The target is non-structural protein 3b from bat coronavirus HKU4. Its binding site combines helices, strands and loops, with several exposed aromatic side chains and a positively charged patch. The binder is a 94-residue minibinder that meets this surface with two helices. All structures and binding effects described here come from computation, not from measurement.

Target sequence: MDYVSLLNQFWQKQIKSYKETPSQYHYLYPPRFFYKPVLGNLQHPTKWCCTIKFYEYSAQATECTKASAKQDAARLICEQLQAAGLLNGMELRFRSSASDIFGQNRYDASKSYFFSKTA

Starting binder: GLTPEELAEVRFKARQEELRGQLQELMRIYQGLERQEDELEKAEDQARQSGAPEEEQAALEAQTQAVYEAKDVVAAMNMQVISKAIQKAREHNQ

Folding the sequences together gives this model.
């Protein structure tokens, strides 16, 4: 299971289903990833601690590489989302498709959609 | 023509759709940065495991740090758009 992809699909779904009601705004913020080396032997970090923050959810995992730490922390975030009932339906779509559900749509090539600095 | 109420509703919907488009564009940029992050993190791990020169490892770390900083900027822009969308929705419903 690619839990980083699942977390990003959840975030994408919240943005695509955005409505004018405030009840879903807190899931419009992107998941954020932070890394710290865990001191190992002599001048070389042997492990990495990844912390993920996604609105009110936080999870942390430590593994031998940044990539594996990210995946484990993402799994822990997804478990919290599942426990809250937020991932229903998404697990079915993710499991039933090839590993490429996420990121297939590169539709918007227009510049008119990416400017966001004006009021 | 439209009544003042109908015109206000049209303007509100257009503004909210514009803000939603901005959120989608920021999402695409953020996810592009996530792909760059993934590639750099793999390169960092490979350089560390292979015992690459310390200068090579430091250069990869600096590139990765720059991507983290870019993601923070995009996240801040995303938060600003969300805040505006919430404020406009509140004003419209009052």
């Amino acid at each position: 299971m690619d839990y980083v992809s699942l977390l990003n699909q959840f975030w994408q779904k919240q943005i695509k289903s955005y409505k004018e009601t405030p009840s879903q705004y807190h899931y419009l913020y992107p998941p954020r990833f932070f890394y710290k080396p865990v001191l190992g032997n002599l001048q070389h970090p042997t492990k990495w601690c990844c912390t993920i923050k996604f609105y009110e959810y936080s999870a942390q995992a430590t593994e031998c590489t940044k990539a594996s730490a990210k995946q484990d922390a993402a799994r822990l975030i997804c478990e919290q989302l599942q426990a809250a009932g937020l991932l229903n339906g998404m697990e079915l779509r993710f499991r039933s498709s090839a590993s490429d559900i996420f990121g297939q749509n590169r539709y918007d090539a227009s510049k008119s959609y990416f400017f966001s600095k004006t009021a | 023509g439209l009544t003042p109420e109908e015109l206000a509703e049209v303007r509100f919907k257009a503004r909210q759709e514009e803000l939603r488009g901005q959120l989608q564009e920021l999402m695409r940029i953020y996810q592009g940065l996530e792909r760059q992050e993934d590639e750099l993190e793999k390169a960092e791990d490979q350089a560390r495991q292979s015992g690459a020169p310390e200068e090579e490892q430091a250069a990869l770390e600096a590139q990765t740090q720059a991507v983290y900083e870019a993601k923070d900027v995009v996240a801040a822009m995303n938060m600003q758009v969300i805040s505006k969308a919430i404020q406009k929705a509140r004003e419209h419903n009052q």

Binder helix 1 runs from target Y18, past W11 and I15, to Y35, K66 and K70. Helix 2 covers the target stretch from Y25 to R32. Each mutant is made from, and compared with, the baseline, meaning the best design so far.

## Mutant 1: F12N + E25W + E37W

In helix 1, binder F12 grazes target E20, binder E25 has no lasting contact, and binder E37 makes a hydrogen bond to target Y35 and a salt bridge to K70. Following these substitutions, the binder is predicted to bind about as tightly as the baseline, which stays in place.

Binder W37 lies against target Y35, K66, A67 and K70, while the other new residues find no steady partner. The added packing may simply offset the lost polar bonds.

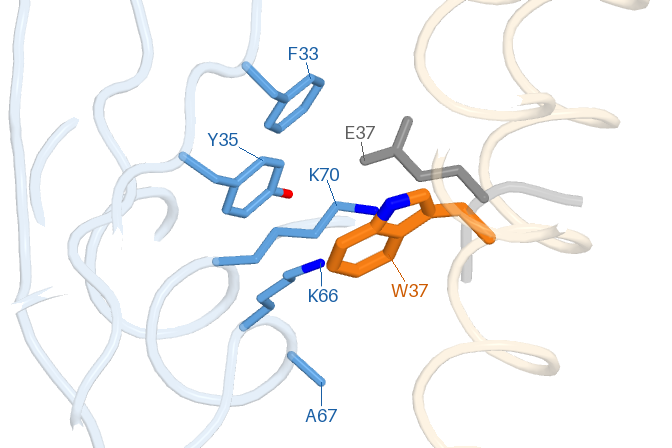
E37W beside target Y35, K66, A67 and K70, with the old side chain gray, the new one orange and target residues blue. Here and below, any dashes link polar atoms that lie close in one sampled model; only those that persist from model to model count as bonds in the text.

## Mutant 2: E41F

Binder E41, in helix 1, rests against target Y35 and K66, hydrogen-bonds to Y35 and pairs with K70. In predicted binding, the E41F variant is improved, and it becomes the baseline.

Phenylalanine keeps the contacts with target Y35 and K66 but gives up both polar bonds. Its ring probably gains more by covering the tyrosine and the lysine's hydrocarbon stem than glutamate gains from bonds that compete with water.

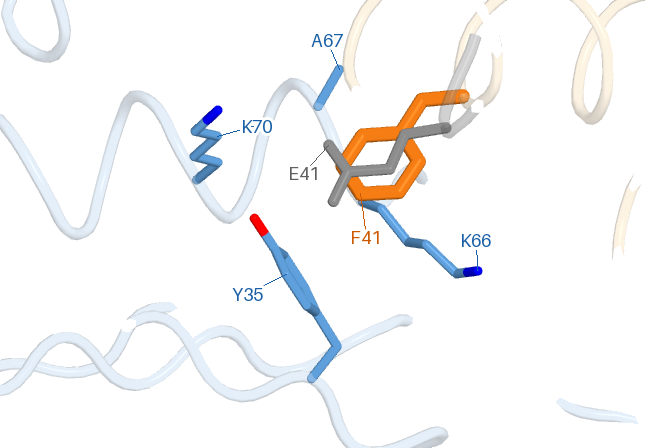
E41F with target Y35, K66, A67 and K70.

## Mutant 3: N78D + I82F

In helix 2, binder N78 touches target P30, and binder I82 touches target L28 and Y29. Judged against the baseline, the pair confers diminished binding in the model and is dropped.

Binder D78 still meets target P30, and binder F82 extends its reach to target Y25 and H26. More contact need not mean a better fit: the ring may crowd the loop, or the new charge may be costly to shield from water.

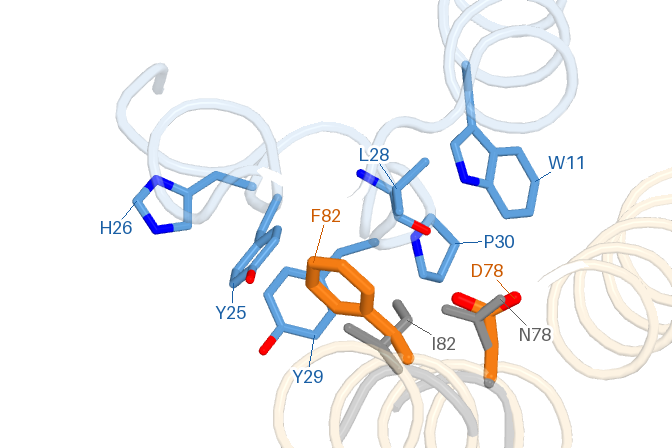
N78D + I82F with target Y25, H26, L28, Y29 and P30.

## Mutant 4: L23E + A85V

Binder L23, in helix 1, leans on target I15, while binder A85, in helix 2, only brushes target Y18 and Y25. Here is what the pair does: it sharply lowers predicted affinity, so the baseline stands.

The binder shifts position. Its E23 forms a salt bridge with target K19 in place of the I15 contact, its V85 just reaches that lysine, and helix 1 loses contacts with target Y18. The salt bridge seems a poor exchange for hydrophobic packing.

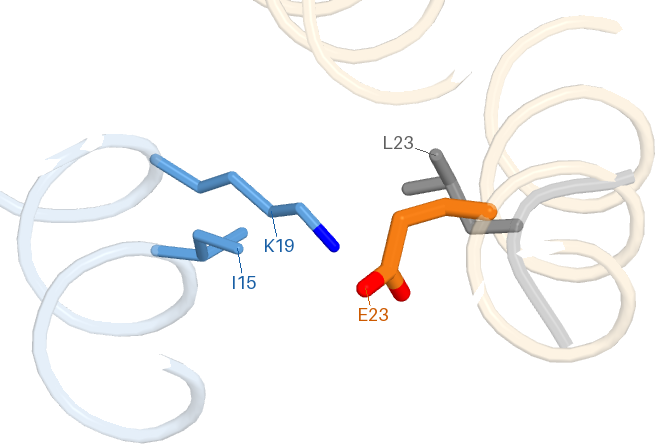
L23E with target I15 and K19, the old binder superimposed on the new pose.

## Mutant 5: Y30P

Binder Y30, in helix 1, nestles against target W11 and P30 and hydrogen-bonds to the backbone of P31. The Y30P variant is expected to bind far less strongly and is discarded.

The new proline makes no steady contact. Losing both ring and hydroxyl likely removes an anchor, and proline, which lacks a backbone amide hydrogen, may also distort the helix.

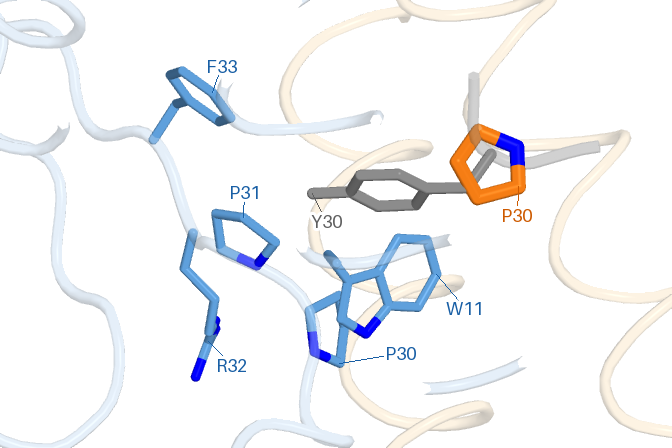
Binder Y30P with target W11, P30 and P31.

## Mutant 6: R20K + Q31F + E44Y

Along helix 1, binder R20 touches target Y18. Binder Q31 contacts target N8 and W11, hydrogen-bonding to the N8 backbone, and binder E44 forms a salt bridge with target K66. Following these substitutions, the binder is predicted to bind far less tightly, and none is kept.

The model cannot place this binder reliably, so its contacts offer no explanation.

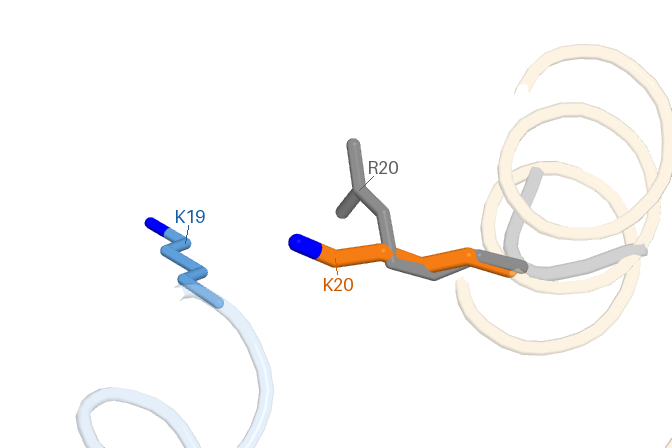
R20K with target K19, the old binder superimposed on the new pose.

## Mutant 7: E34T

Binder E34, in helix 1, hydrogen-bonds to target N8, touches F33 and pairs with K70. Binding-wise, the E34T variant is computed to be essentially unchanged, so the baseline remains.

Threonine only skims target N8 and K70. The glutamate's interactions apparently add little, or new contacts at target K16 and E20 compensate.

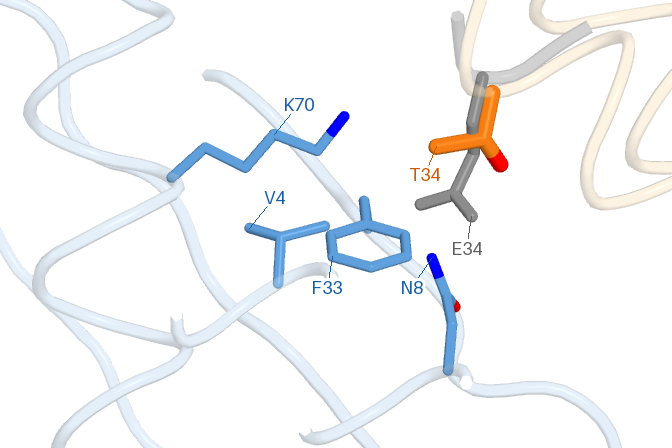
E34T with target V4, N8, F33 and K70.

## Mutant 8: Q16M

Binder Q16, in helix 1, hydrogen-bonds to target Y18. Judged against the baseline, Q16M confers no clear change in predicted binding and is not carried forward.

Methionine lies against target Y18 and E20, suggesting that packing and a hydrogen bond are worth about the same here.

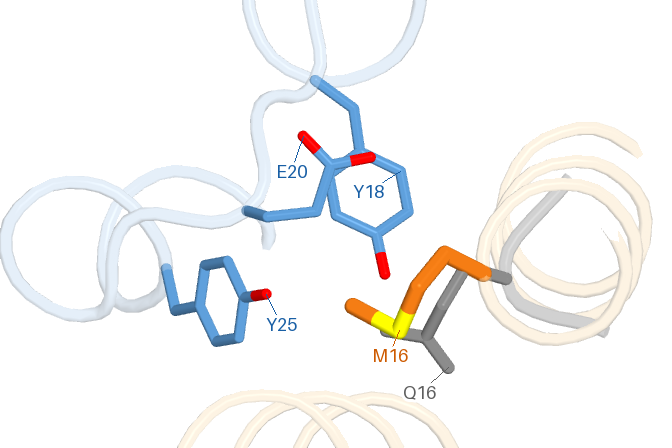
Q16M with target Y18, E20 and Y25.

## Mutant 9: M27A + N78E + I82V

Binder M27, in helix 1, spans target W11, Q12 and I15, while binder N78 and I82 cover the target loop from L28 to P30. This combination lowers computed affinity and is set aside.

Binder A27 reaches only target W11. Binder E78 touches target W11 and P30, and binder V82 keeps the isoleucine's partners. Lost methionine packing is a plausible cause, though the added charge could also contribute.

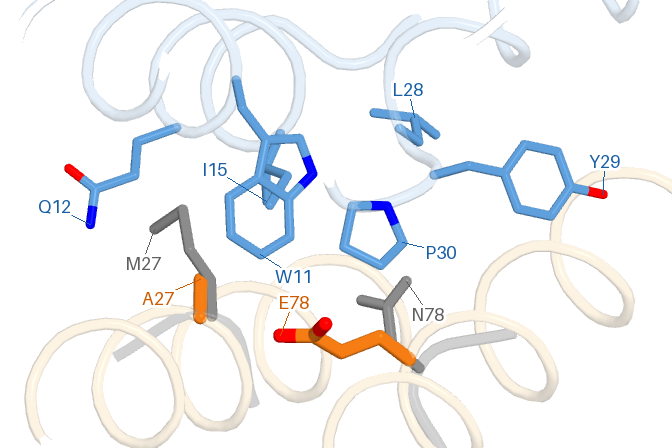
M27A + N78E with target W11, Q12, I15 and P30.

## Mutant 10: N78V

Binder N78 sits against target P30. The N78V variant is expected to bind about as strongly as the baseline, so asparagine stays.

Valine touches the same proline, which suggests that a compact neutral side chain suffices, whether polar or not.

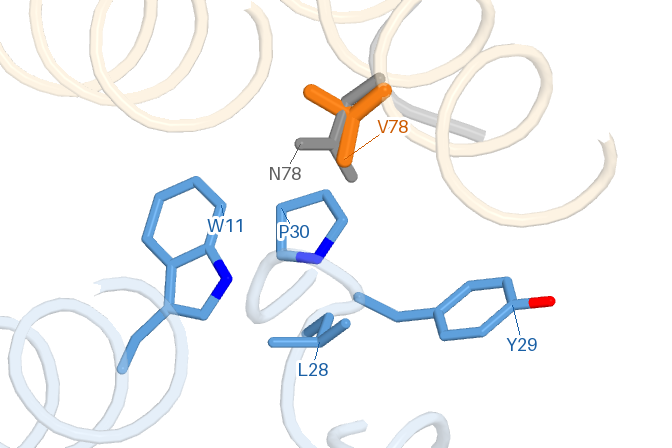
N78V with target W11, L28, Y29 and P30.

## Mutant 11: K13T + M27L + I86H

Binder K13, in helix 1, has no steady partner. Binder M27 covers target W11, Q12 and I15, and binder I86, in helix 2, meets target Y25. Following these substitutions, the modelled binder holds the target far less tightly, and the baseline is retained.

Binder T13 remains out of contact and L27 keeps the methionine's partners, but H86 leaves target Y25 for P22, hydrogen-bonding to its backbone. Binder Y30 also loses touch with target P30. Lost hydrophobic packing or leucine's branched shape could be responsible.

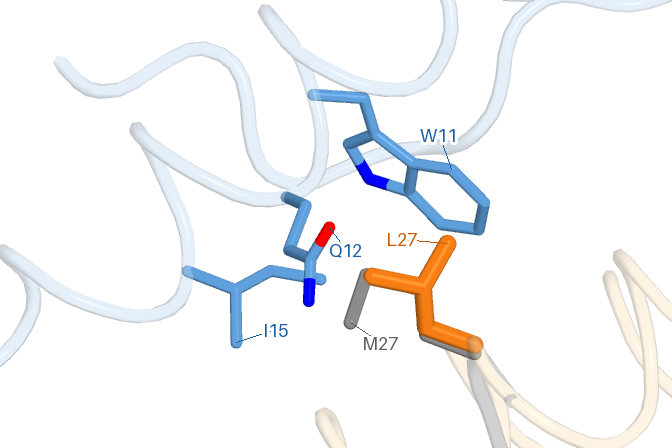
M27L with target W11, Q12 and I15.

## Mutant 12: E34N + A85V + A89V

Binder E34 engages target N8, F33 and K70. In helix 2, binder A85 scarcely reaches target Y18 and Y25, and binder A89 grazes target Y25. In predicted binding, this variant is improved, and it becomes the baseline.

Binder N34 makes only glancing contacts, but V85 now presses on target Y18 and Y25, and V89 on target E20. The valines probably fill space that alanine leaves open, although no substitution is isolated. A85V also appears in mutant 4, where L23E and the shifted pose may mask any benefit.

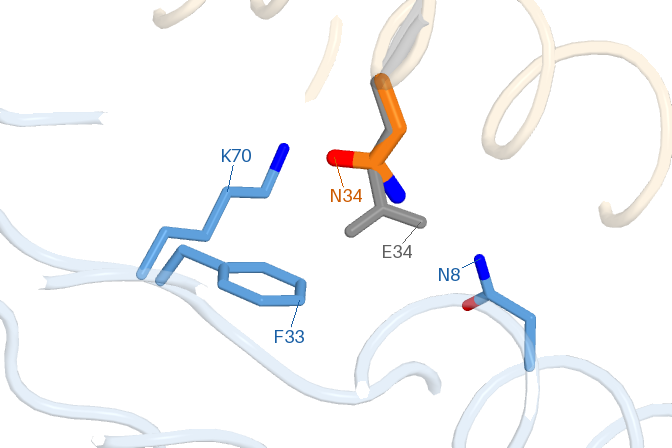
E34N with target N8, F33 and K70, the old binder superimposed on the new pose.

## Mutant 13: F12Y + E44W + E69F

Binder F12 now rests on target E20, binder E44 pairs with target K66, and binder E69, in helix 2, has no lasting contact. Judged against the baseline, this set confers greatly diminished predicted binding and is dropped.

No dependable binding arrangement emerges, leaving the cause uncertain. Mutant 6 also replaces binder E44 with an aromatic residue, hinting that the salt bridge matters or that bulk fits poorly there.

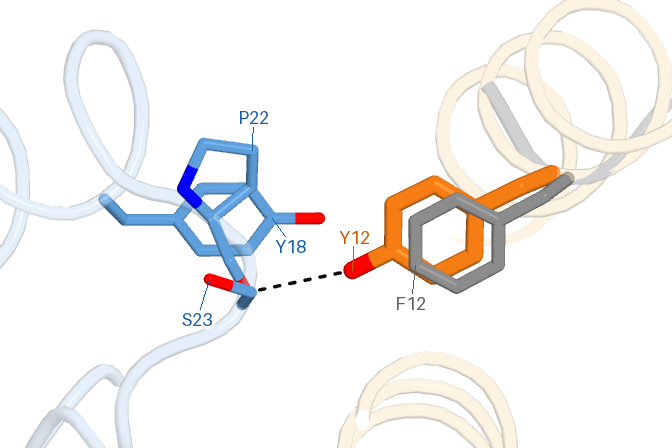
F12Y with target Y18, P22 and S23, the old binder superimposed on the new pose.

## Mutant 14: Q31I + I82V

In this baseline, binder Q31 touches target N8, and binder I82 touches target L28 and Y29. Here is what the pair does: it slightly raises predicted affinity, and both substitutions are kept.

The new side chains retain the same partners, so their contacts do not explain the gain. Elsewhere, the backbone of binder N34 hydrogen-bonds to target K70 and binder V89 reaches target Y25, perhaps reflecting a small settling of the helices.

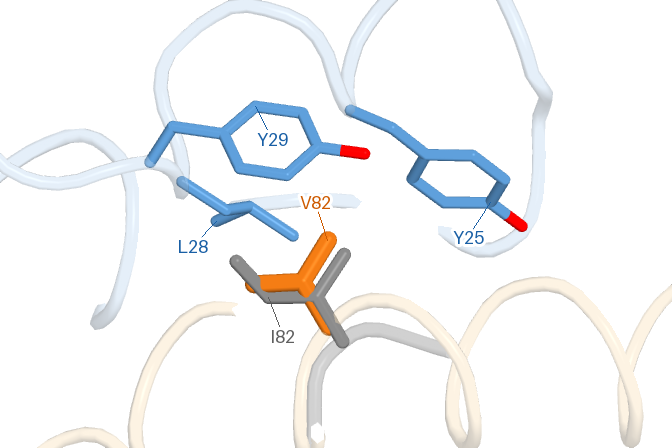
I82V with target Y25, L28 and Y29.

## The resulting design

The best design is mutant 14, carrying Q31I + E34N + E41F + I82V + A85V + A89V. It is predicted to bind far better than the starting binder.

Final binder: GLTPEELAEVRFKARQEELRGQLQELMRIYIGLNRQEDELFKAEDQARQSGAPEEEQAALEAQTQAVYEAKDVVAAMNMQVVSKVIQKVREHNQ

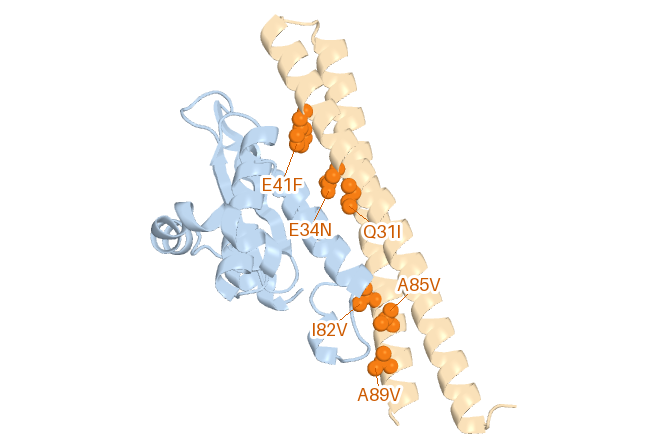
The final complex, with the target pale blue, the binder pale orange and side chains that differ from the start as orange spheres.

## What this target wants

On helix 1, the predictions favor phenylalanine at binder position 41, against target Y35 and K66, and retaining tyrosine at binder position 30, against target W11 and P30. Single substitutions support both. Combined substitutions suggest keeping hydrophobic L23 and M27 on the binder near target I15, and acidic E44 opposite target K66.

On helix 2, they favor medium-sized aliphatic side chains at binder positions 82, 85, 86 and 89, covering target Y18, Y25, L28 and Y29, though this too rests on combinations. Binder positions 16, 34 and 78 tolerate the neutral replacements tried.

The predictions argue against proline at binder position 30. More tentatively, they disfavor acids at 23 or 78, alanine or leucine at 27, aromatic rings at 44 or 82, and histidine at 86.